Variants of a minibinder against an Actinomycetes protein

The target was the pyridoxamine 5'-phosphate oxidase N-terminal domain-containing protein from Actinomycetes.

Target sequence: MTTWQQFAAEAPELAEGVRARLAATEHHVLATLRKDGSPRVSGTEAAFHGLDLTIGSMPGAVKARDLQRDPRFALHANPGAPSSMADGDAKVSGRAVEVEGEGKEGYRDPGQPPGDFHLFRLLLDDAVLTSVENDRLVVRMWRPGEGVRRVERT

Starting minibinder sequence: GAEEIRREFEEVVRRYDAGELSDDQALLAFLKLYVAAIDEAEDRATPPDERRRFLEVAERALREAERAAKAYFSGLSEREWRAKLRDWITFWLF

Modelled complex:
Amino acid sequence: MTTWQQFAAEAPELAEGVRARLAATEHHVLATLRKDGSPRVSGTEAAFHGLDLTIGSMPGAVKARDLQRDPRFALHANPGAPSSMADGDAKVSGRAVEVEGEGKEGYRDPGQPPGDFHLFRLLLDDAVLTSVENDRLVVRMWRPGEGVRRVERT
Amino acid sequence: GAEEIRREFEEVVRRYDAGELSDDQALLAFLKLYVAAIDEAEDRATPPDERRRFLEVAERALREAERAAKAYFSGLSEREWRAKLRDWITFWLF
Repeated sequence: MTTWQQFAAEAPELAEGVRARLAATEHHVLATLRKDGSPRVSGTEAAFHGLDLTIGSMPGAVKARDLQRDPRFALHANPGAPSSMADGDAKVSGRAVEVEGEGKEGYRDPGQPPGDFHLFRLLLDDAVLTSVENDRLVVRMWRPGEGVRRVERT
Repeated sequence: GAEEIRREFEEVVRRYDAGELSDDQALLAFLKLYVAAIDEAEDRATPPDERRRFLEVAERALREAERAAKAYFSGLSEREWRAKLRDWITFWLF
């Protein structure tokens, strides 16, 4: 489990690919765990604030309550229209750590709802980038300390 | 339960109408009640009668949130503030 900064240091080309997919649109898909352990899927905005990947939510948001109870998450970049499939898609998973107190005010997004909010810094257990290269499906995978694995699929 | 959320909702309405809450404070409070009611209504354990009551409060809370949003976004067209509210609900609340 590492910060985005550590991921980018270990696997700079892969991190840039994942960043590009997350930056291509504002809206992504977040998976969290309900109280009974069953999955929840939510829309979410994700942002890069300095060297951190973060998500925010309004007070009372159910996804925030899920993460406060069990910090495990998976985040899938918006897959986009079929015409953009050659650009690939990205996903990361890990644990979300809430930023509390005065520290979160530096992460306030100009377009976010007013008032108080929850802010979570995303720590990564793995990252996957899937793309098409020379008409072949290429999967690149990373875990902390294991480098990048590249697999071609037919 | 549904009665507790309904009472809280009525209190927020009273405070907002009395001028005790700003537009953004009321908007946030109504959205919080809206999501709480929806979450309870979607719980598999919620009995059908209670689910119906939660959905009724959710509908009312959303209408009040729209009223507060219209006031809060007073410089925007109806299409514009509805779009902002939908974006907040979709990506910041649910």

All structures and changes in binding were predicted by computation, and none was confirmed by measurement.

The first variant carried the binder mutations p.Tyr72Val/p.Thr90Gln. Tyr72, in helix 3, had grazed target Pro114, and Thr90, in helix 4, had brushed target Gly43 and Lys63. Predicted binding improved, and the variant became the running best. Val72 made no lasting contact, and Gln90 stayed at the margin. Binder Val35 and Phe94 now met target Val62, while binder Trp88 replaced Leu31 against target Met58, so the benefit may have been indirect.

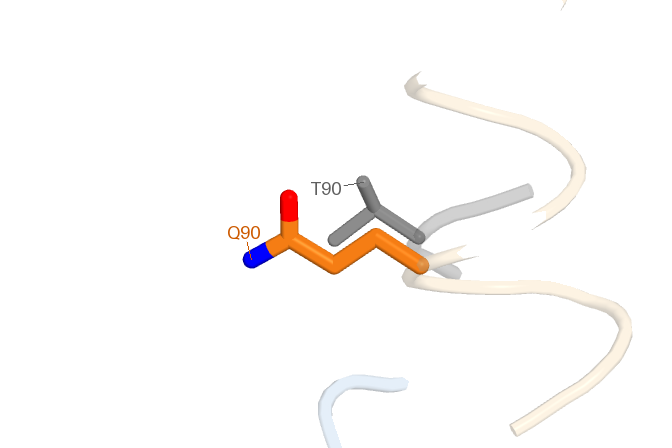
Close-up of p.Thr90Gln, old side chain gray and new one orange, with no target residue (blue in other close-ups) near enough to be drawn. These views use one predicted model apiece and draw its polar contacts as dashes; some don't hold up in repeat predictions, and the text doesn't count them.

Next, p.Val72Tyr restored tyrosine where valine had no stable contact. The variant was predicted to roughly match the running best, which kept Val72. Tyr72 rested against target Pro114, amid gains and losses elsewhere. Since undoing this mutation made little difference, Gln90 probably accounted for the earlier improvement.

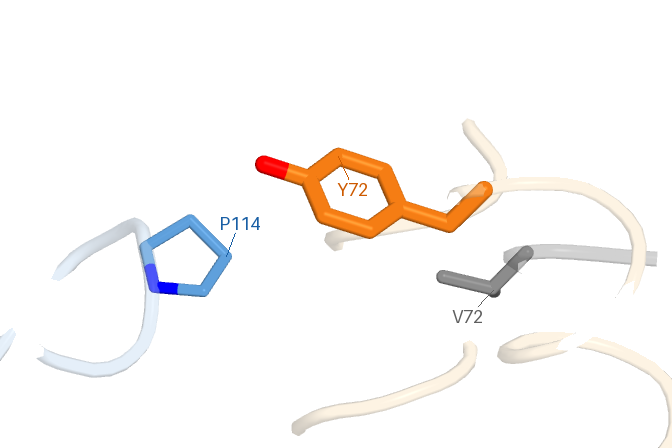
Close-up of p.Val72Tyr with target Pro114.

The mutation p.Phe94Asp changed the binder's last residue, which lay against target Val62 and shared a backbone hydrogen bond with target Lys63. This form was computed to perform far worse than the running best. Asp94 kept the backbone bond but lost Val62, as did binder Val35. A small, charged side chain was probably a poor cover for that hydrophobic surface.

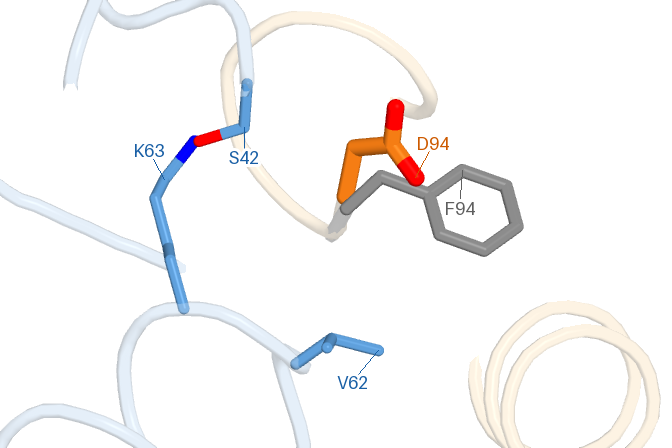
Close-up of p.Phe94Asp with target Ser42, Val62 and Lys63.

In p.Leu28Val/p.Phe91Tyr, helix 2 lost a leucine that touched target Met58, and helix 4 a phenylalanine nestled against target His27, Gly43 and Thr44. Predicted binding was lower. Both new residues kept those partners, but binder Phe94 lost its hold on target Val62 and Lys63. The added hydroxyl may have nudged the end of the binder aside, though the two mutations were not separated.

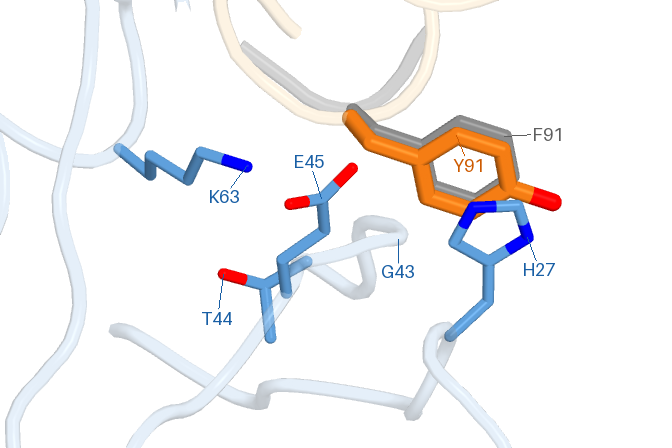
Close-up of p.Phe91Tyr with target His27, Gly43, Thr44, Glu45 and Lys63.

The pair p.Asp39Pro/p.Glu42Asp altered helix 2. Asp39 had formed a salt bridge with target Arg40 and touched target Val62, while Glu42 had just reached target Arg34. The variant was expected to lose affinity. Neither new residue held a steady contact. Proline lacks a backbone amide hydrogen, so it may also have disturbed the helix.

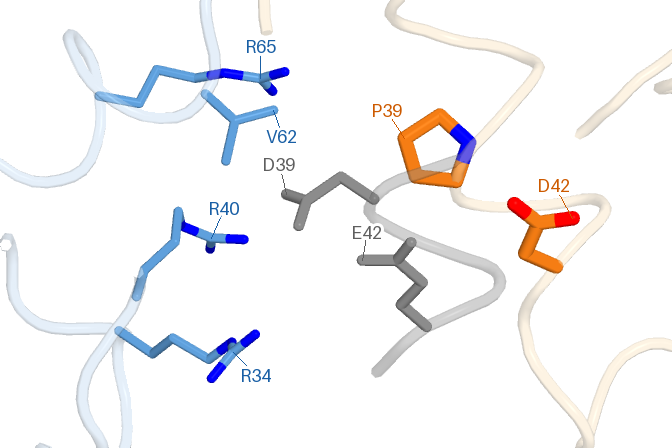
Close-up of p.Asp39Pro/p.Glu42Asp with target Arg34, Arg40, Val62 and Arg65.

On its own, p.Asp39Gly replaced the same aspartate beside target Arg40 and Val62. Modelled binding was impaired. Gly39 reached neither residue, and binder Phe94 also let go of the target. Together with the proline variant, this suggested that position 39 needed a side chain able to engage the target.

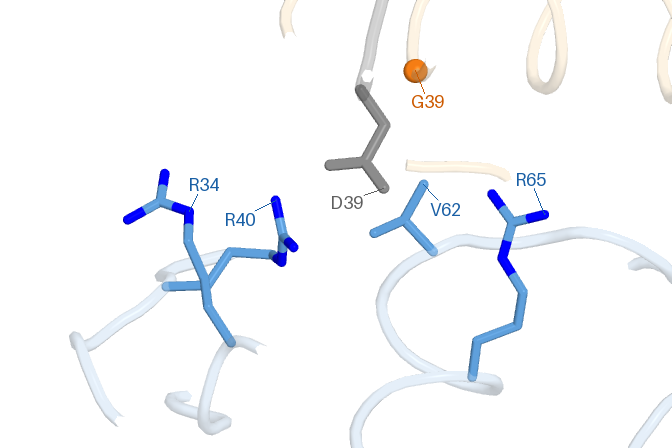
Close-up of p.Asp39Gly with target Arg34, Arg40, Val62 and Arg65.

The variant p.Asp43Ser/p.Phe94Gln changed a loop aspartate that skimmed target Lys35 and the terminal ring on target Val62. It was predicted to underperform the running best. Ser43 had no lasting partner, and Gln94 kept only the backbone bond to target Lys63. New salt bridges from binder Asp39 and Glu42 to target Arg34 apparently could not make up for the lost contacts.

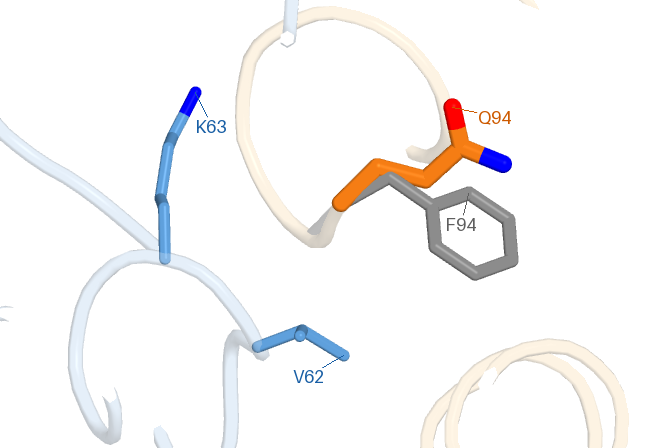
Close-up of p.Phe94Gln with target Val62 and Lys63.

Both mutations in p.Arg86Leu/p.Phe91Tyr lay in helix 4, where Arg86 had no stable target contact and Phe91 met target His27, Gly43 and Thr44. This form performed worse than the running best in the prediction. Leu86 stayed off the target, Tyr91 kept the ring's partners, and binder Asp87 gained a hydrogen bond to target His27. The contacts did not explain the decline, although Tyr91 had now appeared in two poorer variants.

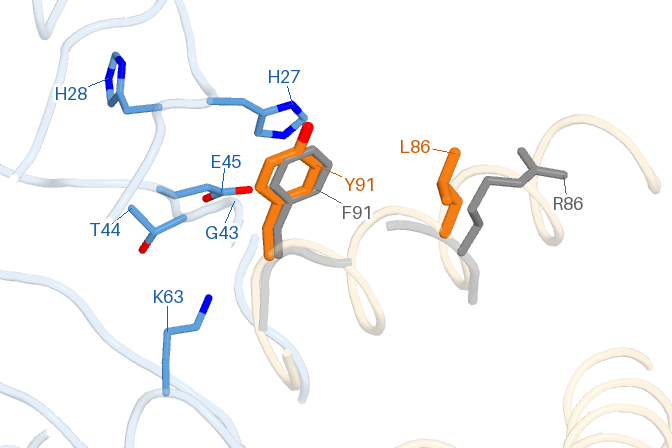
Close-up of p.Arg86Leu/p.Phe91Tyr with target His27, His28, Gly43, Thr44, Glu45 and Lys63.

With p.Lys32Gly/p.Leu93Val, the changes fell on a helix 2 lysine resting on target Gly60 and a helix 4 leucine that touched target Met58 and shared a backbone hydrogen bond with target Val62. Predicted binding was far lower, and the binder could not be placed reliably. Both replacements are smaller and less favorable in helices, so either might have weakened the packing or the fold.

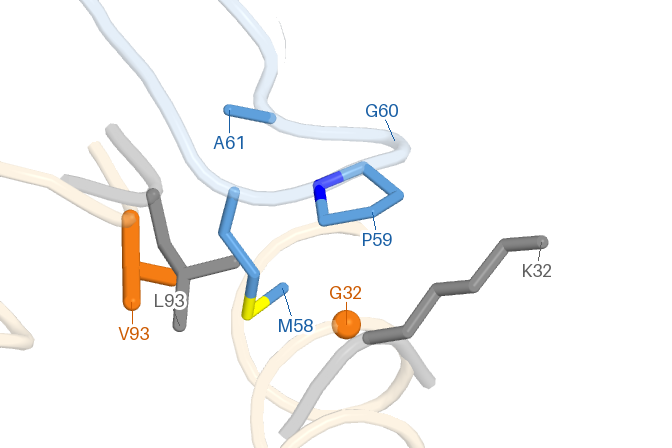
Close-up of p.Lys32Gly/p.Leu93Val with target Met58, Pro59, Gly60 and Ala61.

The single mutation p.Phe91Leu put a branched aliphatic group in place of the ring against target His27, Gly43 and Thr44. The variant was expected to lose a great deal of affinity. Leu91 kept those neighbors and added target Glu45, but binder Trp92 lost its packing on Glu45, and binder Phe94 left target Val62. A flat ring probably fitted over the target's glycine-containing strand in a way that hydrophobicity alone could not reproduce.

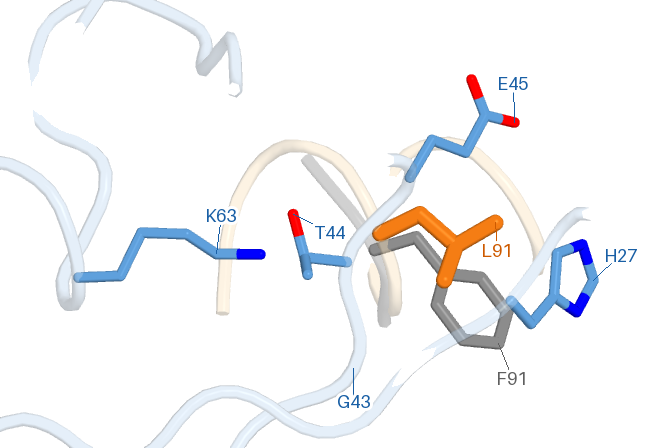
Close-up of p.Phe91Leu with target His27, Gly43, Thr44, Glu45 and Lys63.

One position along helix 4 came p.Trp92Val. The tryptophan had contacted target Glu45, Gly56, Ser57, Met58, Gln112 and Pro113, with hydrogen bonds to Glu45 and, backbone to backbone, Met58. Predicted binding was severely impaired, and no dependable binding arrangement emerged. Valine was presumably much too small to span the target's strands and loops as the indole ring had.

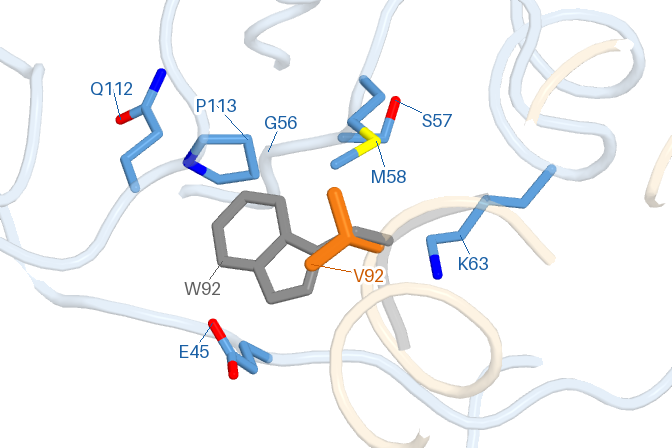
Close-up of p.Trp92Val with target Glu45, Gly56, Ser57, Met58, Lys63, Gln112 and Pro113.

The pair p.Lys32Ser/p.Phe91Gln replaced the lysine on target Gly60 and the ring on target His27, Gly43 and Thr44. It was computed to underperform the running best. Ser32 only brushed target Pro59 and Gly60. Gln91 kept the ring's partners and added a hydrogen bond to the backbone of target Thr44, but binder Leu93 and Phe94 lost their backbone bonds to the target. The loosened end of the binder may have outweighed the new bond.

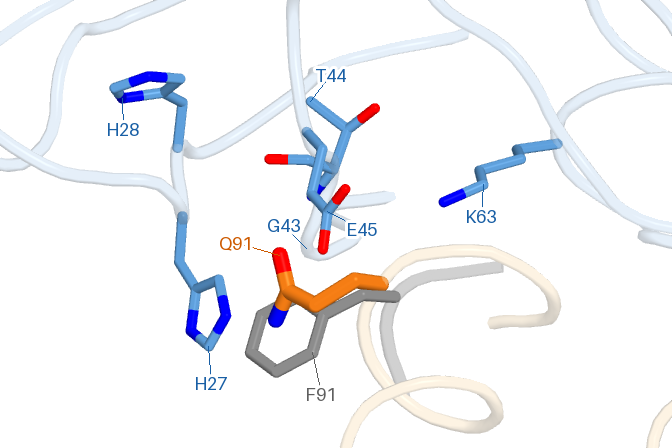
Close-up of p.Phe91Gln with target His27, His28, Gly43, Thr44, Glu45 and Lys63.

The mutation p.Leu93Tyr enlarged the helix 4 residue that touched target Met58 and bonded to the backbone of target Val62. This form was predicted to perform better than the running best and took its place. Tyr93 kept both interactions. Binder Trp92 gained target Asp109 while giving up its hydrogen bond to target Glu45 and its packing on target Met58. The broader ring may have covered Met58 more effectively, though the contacts left the cause unclear.

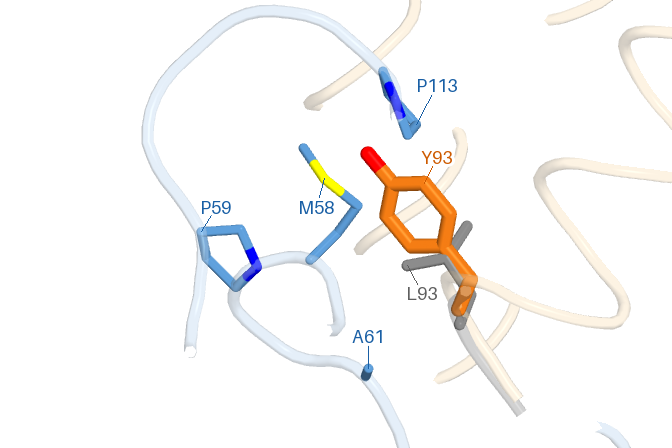
Close-up of p.Leu93Tyr with target Met58, Pro59, Ala61 and Pro113.

On that background, p.Asp39Tyr/p.Glu42Asp changed helix 2. Asp39 had paired with target Arg40 and Arg65 and touched target Val62, while Glu42 had no steady partner. Predicted binding was higher, and both mutations were carried forward. Tyr39 lay against target Lys35, Val62 and Arg65 and hydrogen-bonded to target Arg69, and Asp42 formed salt bridges with target Arg34 and Arg40. The ring seemingly added packing while the charge pairing moved one helical turn along. Asp42 had made no such bridges alongside Pro39, and neither mutation could be credited alone.

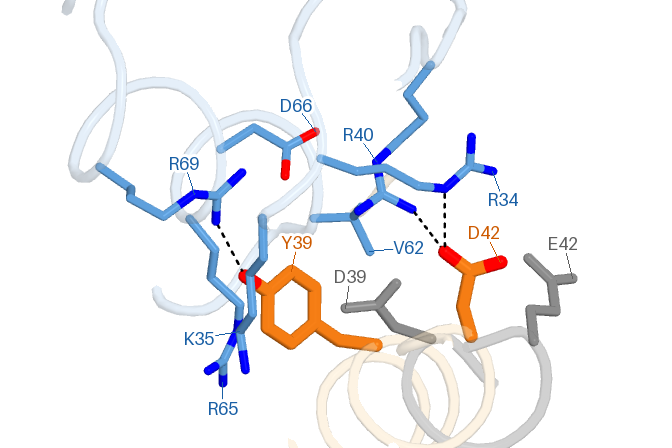
Close-up of p.Asp39Tyr/p.Glu42Asp with target Arg34, Lys35, Arg40, Val62, Arg65, Asp66 and Arg69.

In helix 3, p.Glu64Gln neutralized a glutamate with no lasting target contact. The variant was expected to keep about the affinity of the running best and was not adopted. Gln64 also stayed clear of the target, which probably explained why the charge mattered little.

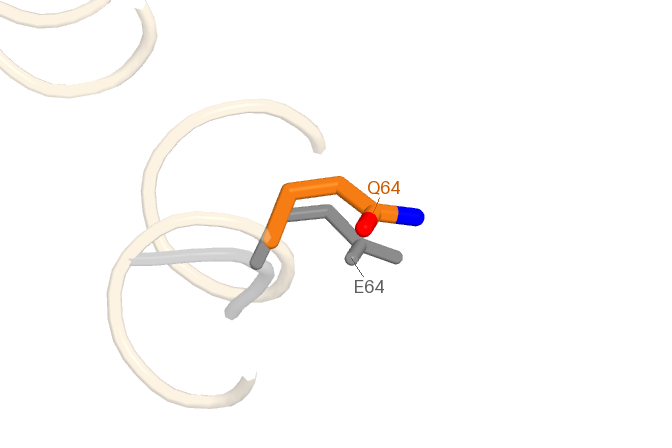
Close-up of p.Glu64Gln, with no target residue near enough to be drawn.

The mutation p.Val72Tyr was then tried on the current running best, where Val72 still had no stable contact. Predicted binding improved, and the tyrosine was kept. Tyr72 only grazed target Pro114, too little to explain the gain. The same mutation had been neutral earlier, so its effect appeared to depend on the rest of the binder.

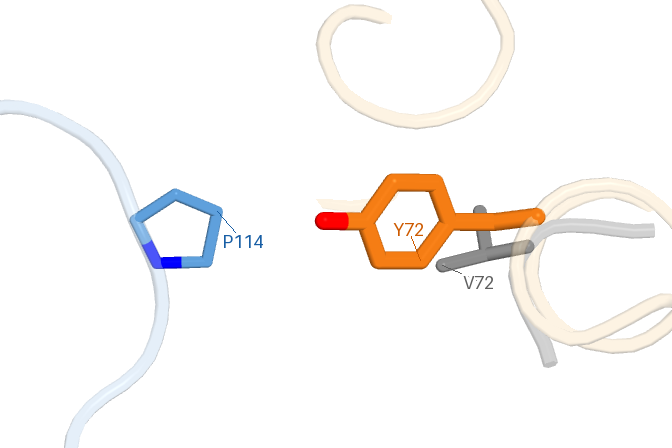
Close-up of p.Val72Tyr with target Pro114.

This last variant was the best overall. It differed from the start by p.Asp39Tyr/p.Glu42Asp/p.Thr90Gln/p.Leu93Tyr and was predicted to bind far better, with a confidently modelled interface.

Final sequence: GAEEIRREFEEVVRRYDAGELSDDQALLAFLKLYVAAIYEADDRATPPDERRRFLEVAERALREAERAAKAYFSGLSEREWRAKLRDWIQFWYF

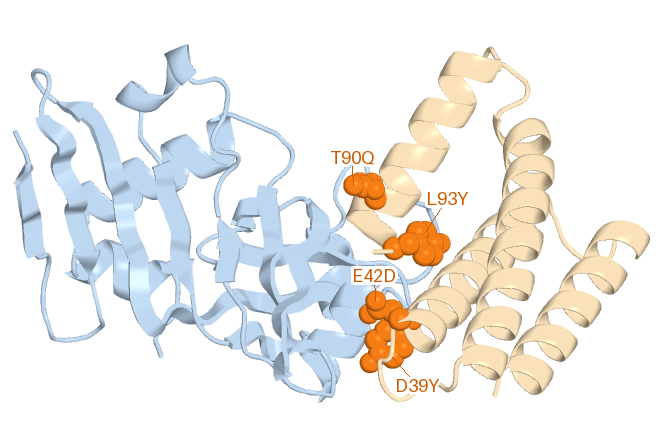
The whole final complex, target pale blue and binder pale orange, with side chains that differ from the start as orange spheres.

Against this target, the predictions favored an aromatic run at the binder's end. Phe91 lay on target His27, Gly43 and Thr44, and Trp92 reached from target Glu45 and Gly56 to the loop around target Pro113. Tyr93 covered target Met58, Phe94 covered target Val62, and backbone hydrogen bonds secured the stretch. In helix 2, they favored Tyr39 together with Asp42, a polar ring and an acid facing the target's arginine-rich patch. At the margin, they preferred Gln90 and, in the final background, Tyr72.

The predictions disfavored smaller or more polar replacements for binder Phe91 and Phe94, a small residue for Trp92, and glycine or proline at position 39. They also went against shrinking positions 32 and 93 together. Even tyrosine at position 91 appeared only in poorer variants, and extra hydrogen bonds or salt bridges did not rescue predicted binding once either phenylalanine was replaced.